# Reviewing a minibinder against a Clostridiaceae SprT-like protein

A tyrosine in a loop near the target's C-terminus marked this site, with the helix and tail of a 67-residue minibinder gathered around it. The target was a SprT-like domain-containing protein from Clostridiaceae. All structures and binding effects here were computed, not measured.

Target sequence: MPKKISEQQIRDILNEAGDRLNLSCSHVPIEISTRMRKTYGSFVFKIKQGHLTPVAFRFALKLVSGDYPEEIVRHTVLHEYAHFYINTISNENRGHDRAFKTTCLRLGISPDTHFQGNHQEKPRRGYRILCTGCQEEVAQRRRVDAAKSITQKYRSGCCQAKLQLKKDIF

Starting binder: MLRMRDADGEIVPVRLEKRDDGLYVYPSEPGYEFFFRYYRSPDDLENVELSEEQEDAIYVAFGFVPA

The two are predicted to dock like this:
């Protein structure tokens, strides 16, 4: 049963991660935002004079308001800790590179950002978008209008060739 | 100058950075930087609400060529 997740529960998850990877984030504030629409969490930092300074762990109110399973909330929180960890130890804005993905695995979570929401969907009908020059797939779409739009607007980067769509299940 | 809505809902200037693992969206504002959007591949772009300018910039950053 999904439950509202308190700021203290988020802090507990972050502190557990800090203990596990031996890098405390207890000094980094937690912010809950009503304005986050496209993501459920972010790690906010700044780089000033070559020095990276953590600013906040920010989470969408909708993530923590009781509409999501605790497992999804925990995965989201740990994902943002992984950003904090890798950026802090490297003093760099790293992103979703190999080091970040390794960090996620050490925390026991998938590094795939597609896990925001429900990742256990059955294979469904869709469209693969292929380069007509080399037959390599350049994109996938679920709706035919979306698939047609990309083939009308763009050519492939690899061959600068027209794109075609192919029905598939994936 | 490309602009996008950030995590707080504010329209800010952004820069796009294509790396080996995907496309990162950063605010252009000096003083500190963070990315607030990440697209692993063009597959992530379906159902993302983008202006025509934003869409073209993102697809070009992924390597597509406008027809």

That tyrosine was target Y154. Below, target residues are always marked as such, and all others belong to the binder. Each round began from the reference, the best design so far.

## Round 1: P to W at position 42, N to D at 47, G to Q at 63, P to Q at 66

These swaps were predicted to hurt binding badly. P42's backbone had hydrogen-bonded to target R141, and N47 to target R143, while G63 and P66 only grazed the surface. The variant had no reliable pose. Replacing two prolines and a glycine may have reshaped the loops.

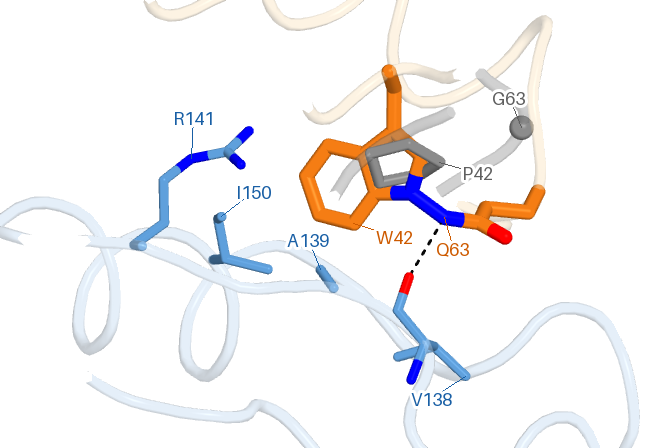
P to W at 42 and G to Q at 63 near target V138, R141 and I150, with old side chains gray, new ones orange and target residues blue. In every panel, a dashed line is a polar contact in that particular model; some don't hold up in repeat predictions, and the text doesn't count them.

## Round 2: D to E at position 8, D to W at 21, D to Y at 43, G to H at 63

The binder's modeled hold became far looser. D8 had formed a salt bridge with target R58, D21 had bonded to the backbone of target H96 and D97, and D43 to that of target Q140. Larger side chains may have fitted these loops poorly, but the variant could not be placed with confidence.

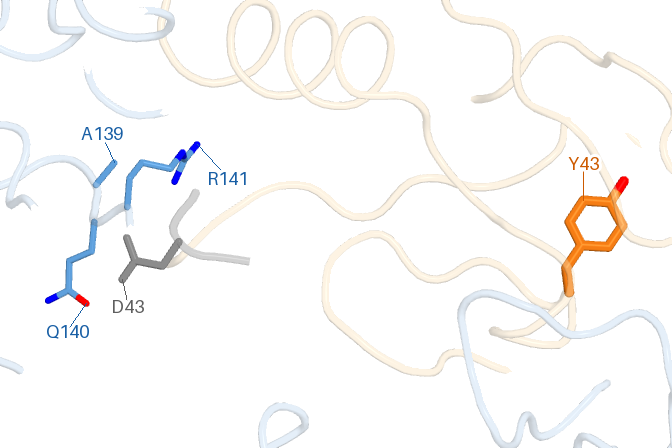
D to Y at 43, laid onto the earlier pose, with target A139, Q140 and R141.

## Round 3: E to R at position 55

When this swap was modeled, the complex was destabilized. E55, on the helix, had formed a salt bridge with target K153. No dependable pose emerged, but arginine plausibly turned that attraction into repulsion.

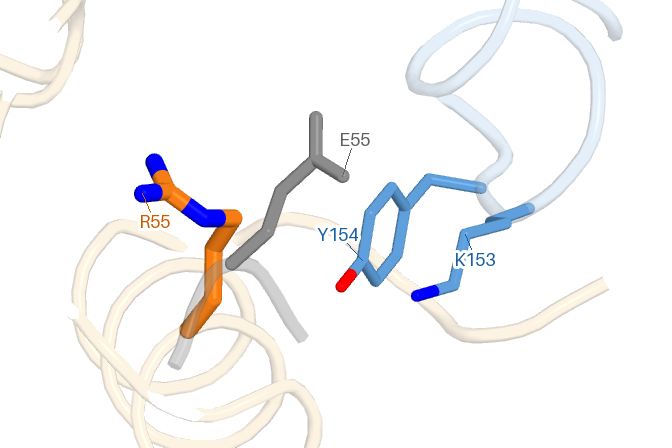
E to R at 55 beside target K153 and Y154.

## Round 4: Y to R at position 26, E to N at 46, N to V at 47, A to N at 67

This variant was predicted to be affinity-lowering. Y26 had hydrogen-bonded to target N93, E46 and N47 had both engaged target R143, and A67 had rested on target Y154. The new arrangement was uncertain, though losing an acid beside several target arginines was one possible cost.

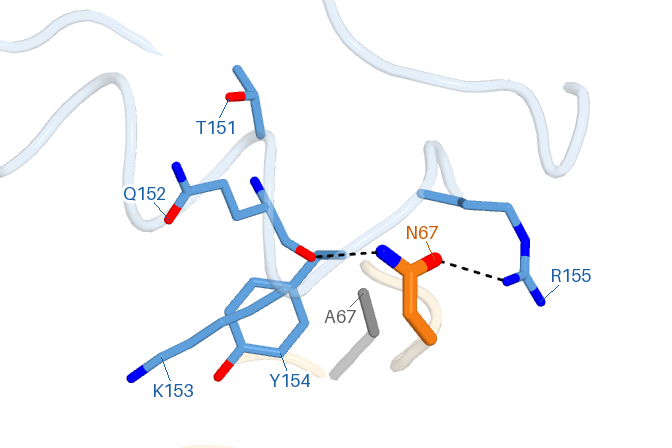
A to N at 67 near target K153, Y154 and R155.

## Round 5: L to Y at position 45

The model suggested lower affinity than before. L45, in a loop, had only brushed target R141, and the variant found no clear pose, so contacts did not explain the loss.

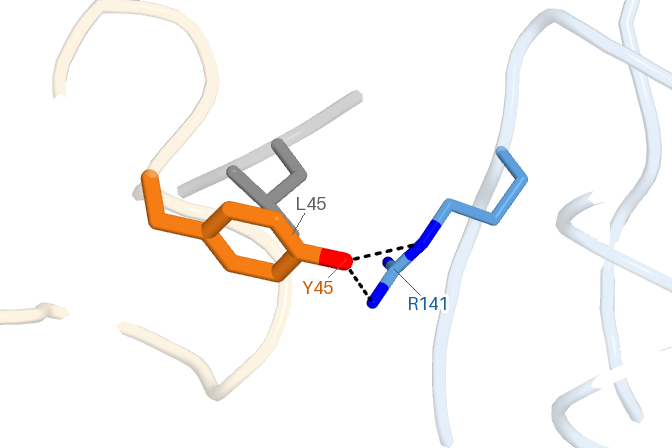
L to Y at 45 beside target R141.

## Round 6: R to K at position 19, Y to V at 26, Y to F at 59, F to M at 64

Computed binding came out weaker than for the reference. R19 and Y26 had bonded to target N93, Y59 had bonded to target R141, and F64 had nestled among target V138, I150, Y154 and L163. The swaps removed both tyrosine hydroxyls and the F64 ring, but none was isolated and the new pose was unreliable.

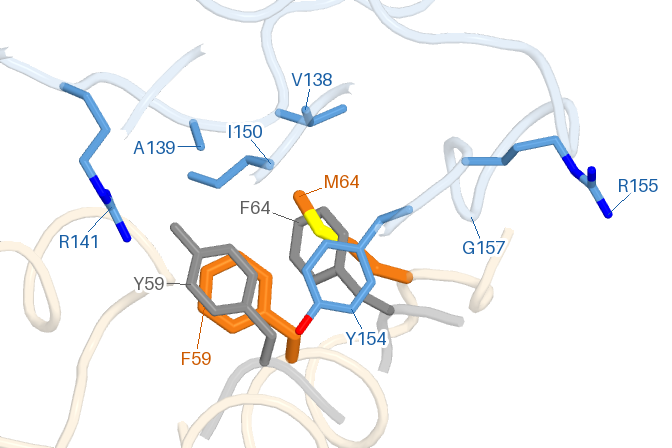
F to M at 64 and Y to F at 59 among target V138, R141, I150 and Y154.

## Round 7: P to A at position 66

This swap seemed to hurt predicted binding, and the starting design remained the reference. P66 had made only glancing contact with target K153 and Y154. Its rigidity perhaps aligned the backbone bonds of neighboring V65 and A67, though no trustworthy pose showed this.

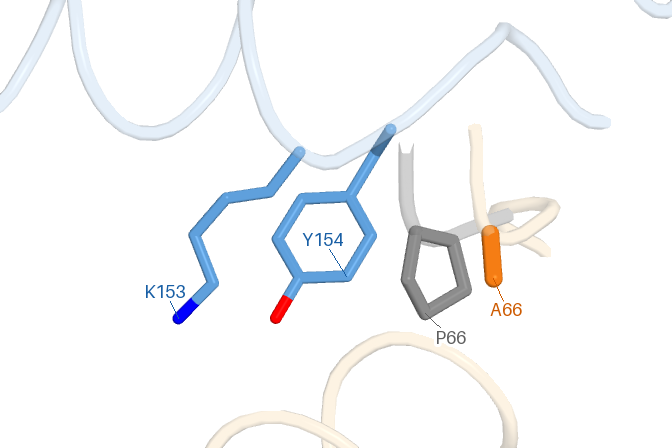
P to A at 66 beside target K153 and Y154.

## Round 8: D to N at position 43

The modeled hold tightened, and this variant became the reference. D43 had sat near another acid, target E137. N43 kept the packing and backbone bond to target Q140, so a neutral residue of similar size probably relieved repulsion. The binder also shifted, clouding that reading: D8 traded target R58 for target K101, and D21 met target P69.

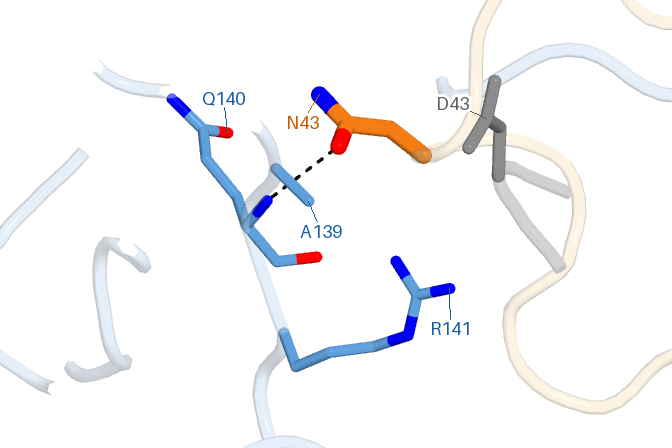
D to N at 43 with target A139, Q140 and R141.

## Round 9: D to W at position 8, R to A at 19, F to Y at 35, Y to M at 59

Modeling these swaps destabilized the complex. D8 and R19 gave up salt bridges to target K101 and E71, respectively. Y35 only skimmed target E71, I72 and H75, where F35 had packed, and M59 lacked the bond to target R141. Any of these losses could have contributed.

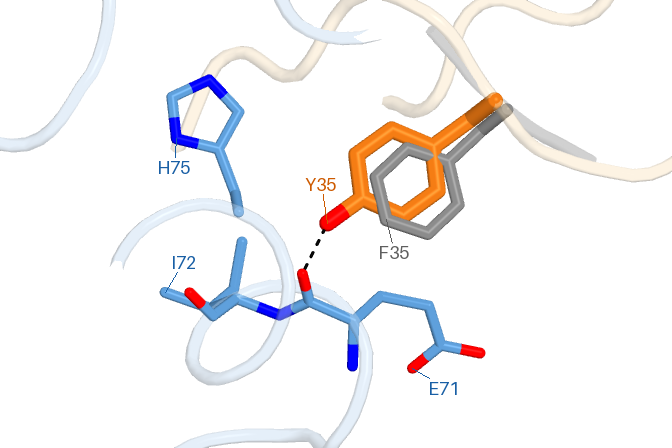
F to Y at 35 near target E71, I72 and H75, with the old binder laid onto the new pose.

## Round 10: F to V at position 34

This swap was computed to be affinity-preserving and was not kept. The smaller strand residue still lay against target G108 and I109, exchanging target L105 for target S110. Neighboring F35 lost its backbone bond to that serine without evident cost.

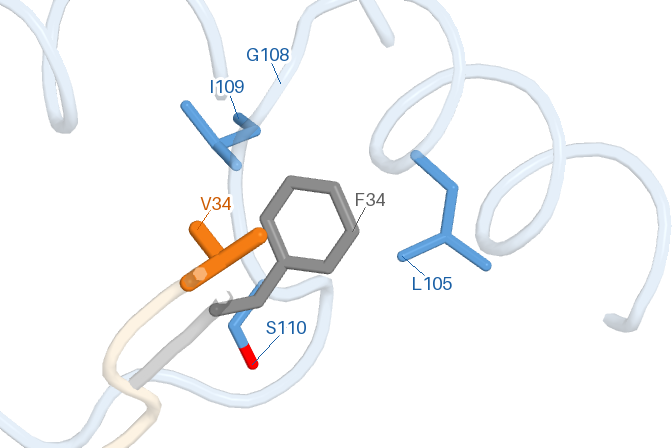
F to V at 34 with target L105, G108, I109 and S110.

## Round 11: V to L at position 48

The model left affinity about where it was, and the reference stood. Either loop side chain scarcely reached target Q116. The links from F35 to target S110 and from E55 to target K153 disappeared, suggesting that neither was essential in this pose.

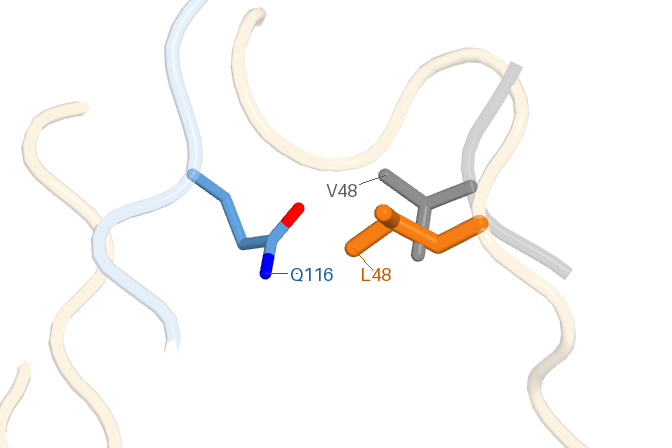
V to L at 48 beside target Q116.

## Round 12: F to T at position 36, R to L at 40, Y to M at 59, F to L at 64

Predicted binding came out about equal to the reference, which was retained. T36 and L40 made no lasting contact, M59 lost the bond to target R141, and L64 kept only target Y154. The binder moved, bringing D8 to target R58 and E33 to target F45 and I47, which may have compensated.

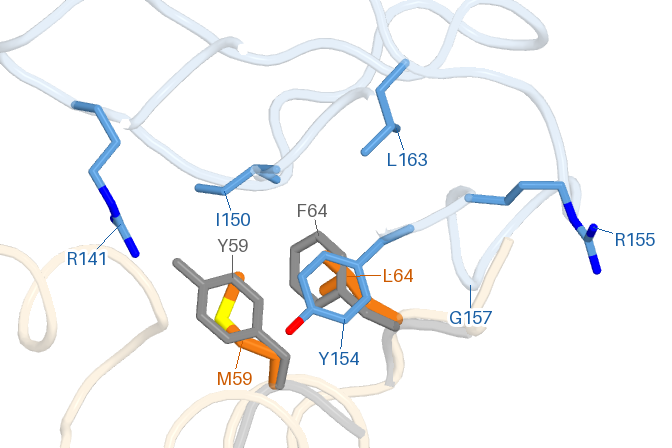
F to L at 64 and Y to M at 59 near target R141, I150, Y154 and L163, with the old binder laid onto the new pose.

## Round 13: Y to W at position 38

This swap seemed binding-neutral in the model and was not adopted. The larger ring kept the strand's packing against target P69, I72 and F115 and added target Y68, to no apparent benefit.

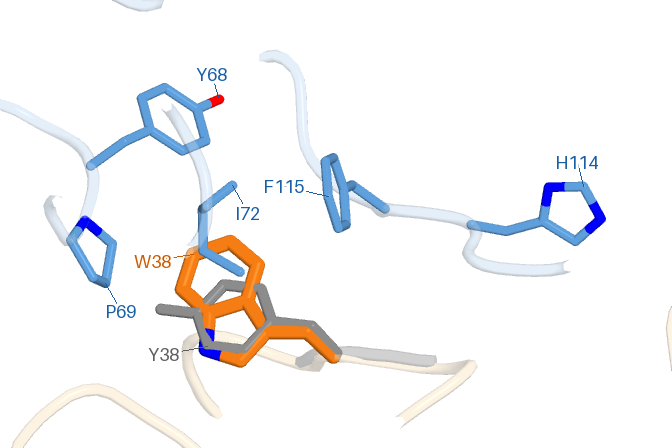
Y to W at 38 among target Y68, P69, I72 and F115.

## Round 14: D to N at position 6, F to V at 34, Y to W at 38, N to D at 47

The predicted hold was tighter, and all four swaps entered the reference. The binder resettled, with V34 against target F45 and N93, and W38 against target H96. Position 47, previously free, now met target R37, a suitable neighbor for an acid. Position 6 stayed out of contact. The swaps at 34 and 38 had each been neutral alone, so the gain presumably required the others or the combination.

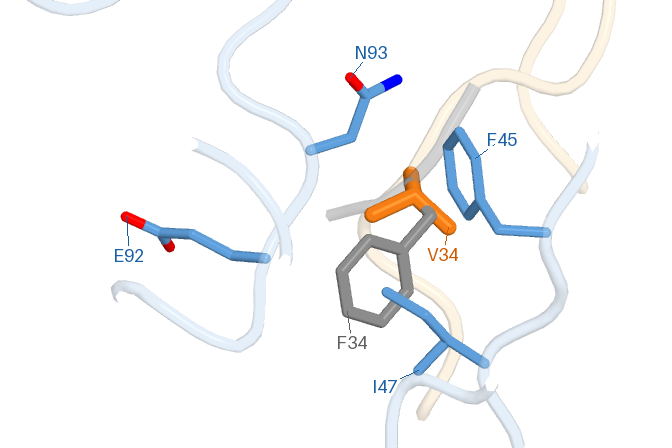
F to V at 34 near target F45, I47 and N93, with the old binder laid onto the new pose.

## Round 15: P to M at position 27

The modeled complex was stabilized, and the swap was carried forward. Neither residue touched the target steadily. Elsewhere, R19 gained a bond to the backbone of target N93 and Y24 reached target G95, while D47 left target R37. Proline lacks a backbone NH, so replacing it may have regularized the strand carrying Y24.

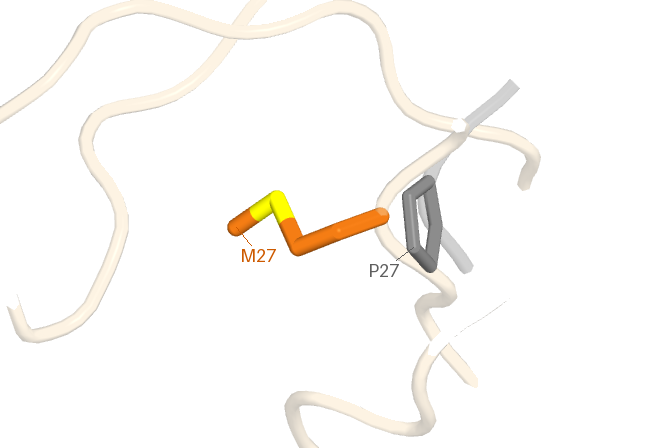
P to M at 27, with the old binder laid onto the new pose and no target residue close enough to draw.

## Round 16: I to E at position 11, F to L at 36, V to L at 48, I to L at 58

This variant was predicted to be affinity-enhancing and became the reference. None of the new side chains made lasting contact, although V48 had leaned on target K38. New hydrogen bonds joined D21 to target H96, G31 to target Q49 and R40 to target T113, while Y24 lost one to the backbone of target H96. The benefit was probably indirect.

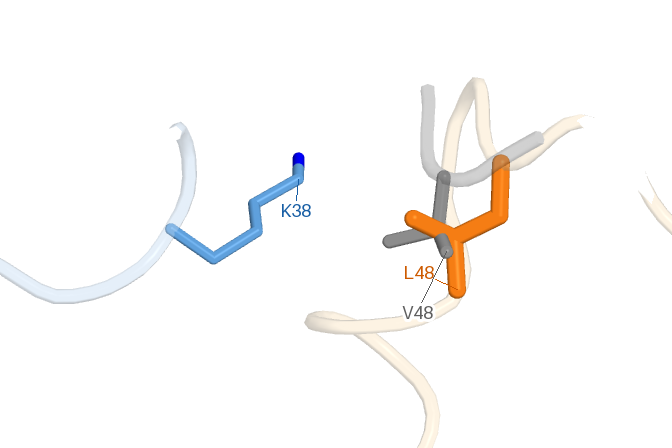
V to L at 48 beside target K38.

## Round 17: A to Q at position 7, D to N at 21, G to Y at 31, Y to Q at 32

The model suggested far lower affinity. N21 lost the bonds to target H96, Y31 lost the backbone pairing with target Q49, and Q32 left target K46 and K48. The binder shifted, taking position 7 from target R35 to target P111 and D112. Its new contacts apparently could not replace the old.

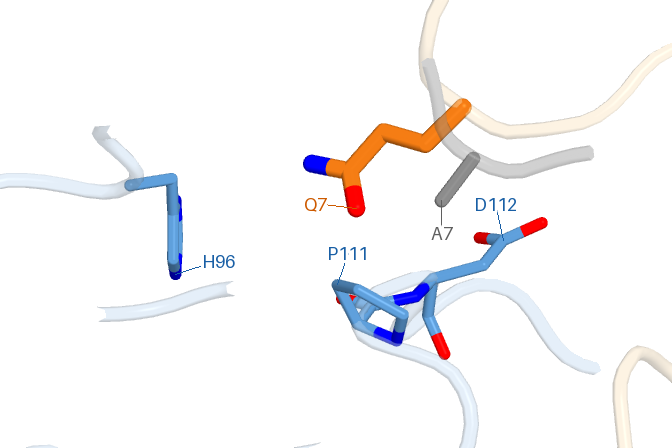
A to Q at 7 with target H96, P111 and D112, the old binder laid onto the new pose.

## Round 18: R to F at position 19, V to I at 34, P to G at 42, V to L at 65

Computed binding came out much weaker than for the reference. R19 had bonded to target N93, and the backbones of P42 and V65 to target R141 and R155, respectively, while V34 made only light contact. No convincing pose emerged. Losing arginine's hydrogen bond or loosening the loop with glycine were possible causes.

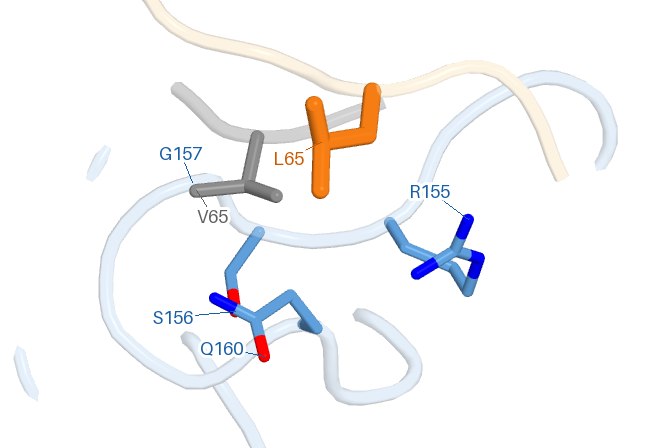
V to L at 65 near target R155, S156, G157 and Q160.

## The resulting design and the target's preferences

The round 16 design was the best overall, predicted to bind far better than the start. It carried the swaps from rounds 8, 14, 15 and 16.

Final binder: MLRMRNADGEEVPVRLEKRDDGLYVYMSEPGYEVFLRWYRSPNDLEDLELSEEQEDALYVAFGFVPA

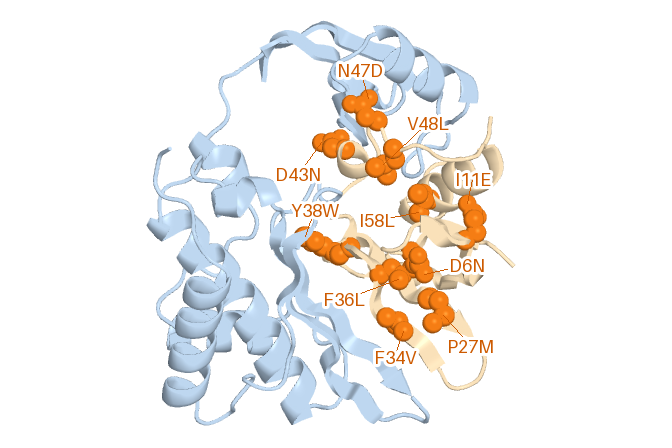
The final complex, with the target pale blue, the binder pale orange and side chains that differ from the start as orange spheres.

The predictions favored hydrophobic cover around target Y154, supplied by Y59 and F64, although methionine and leucine were tolerated there in one combination. Beside it, the acids E55 and D56 faced target K153, and V65 and A67 paired with the target's backbone. Further backbone pairing joined G31, E33 and F35 to target Q49, I47 and F45. Around target N93 and H96, the favored design offered hydrogen-bonding side chains at 19, 21, 24 and 26 and an aromatic ring at 38.

Single swaps gave the firmest guidance. The predictions favored a neutral amide over an acid at 43 and methionine over proline at 27, and disfavored arginine at 55, tyrosine at 45 and alanine at 66. Every set that replaced D21, G31, P42 or G63 was predicted to bind far worse, which argued for preserving those loop residues, though none was tested alone.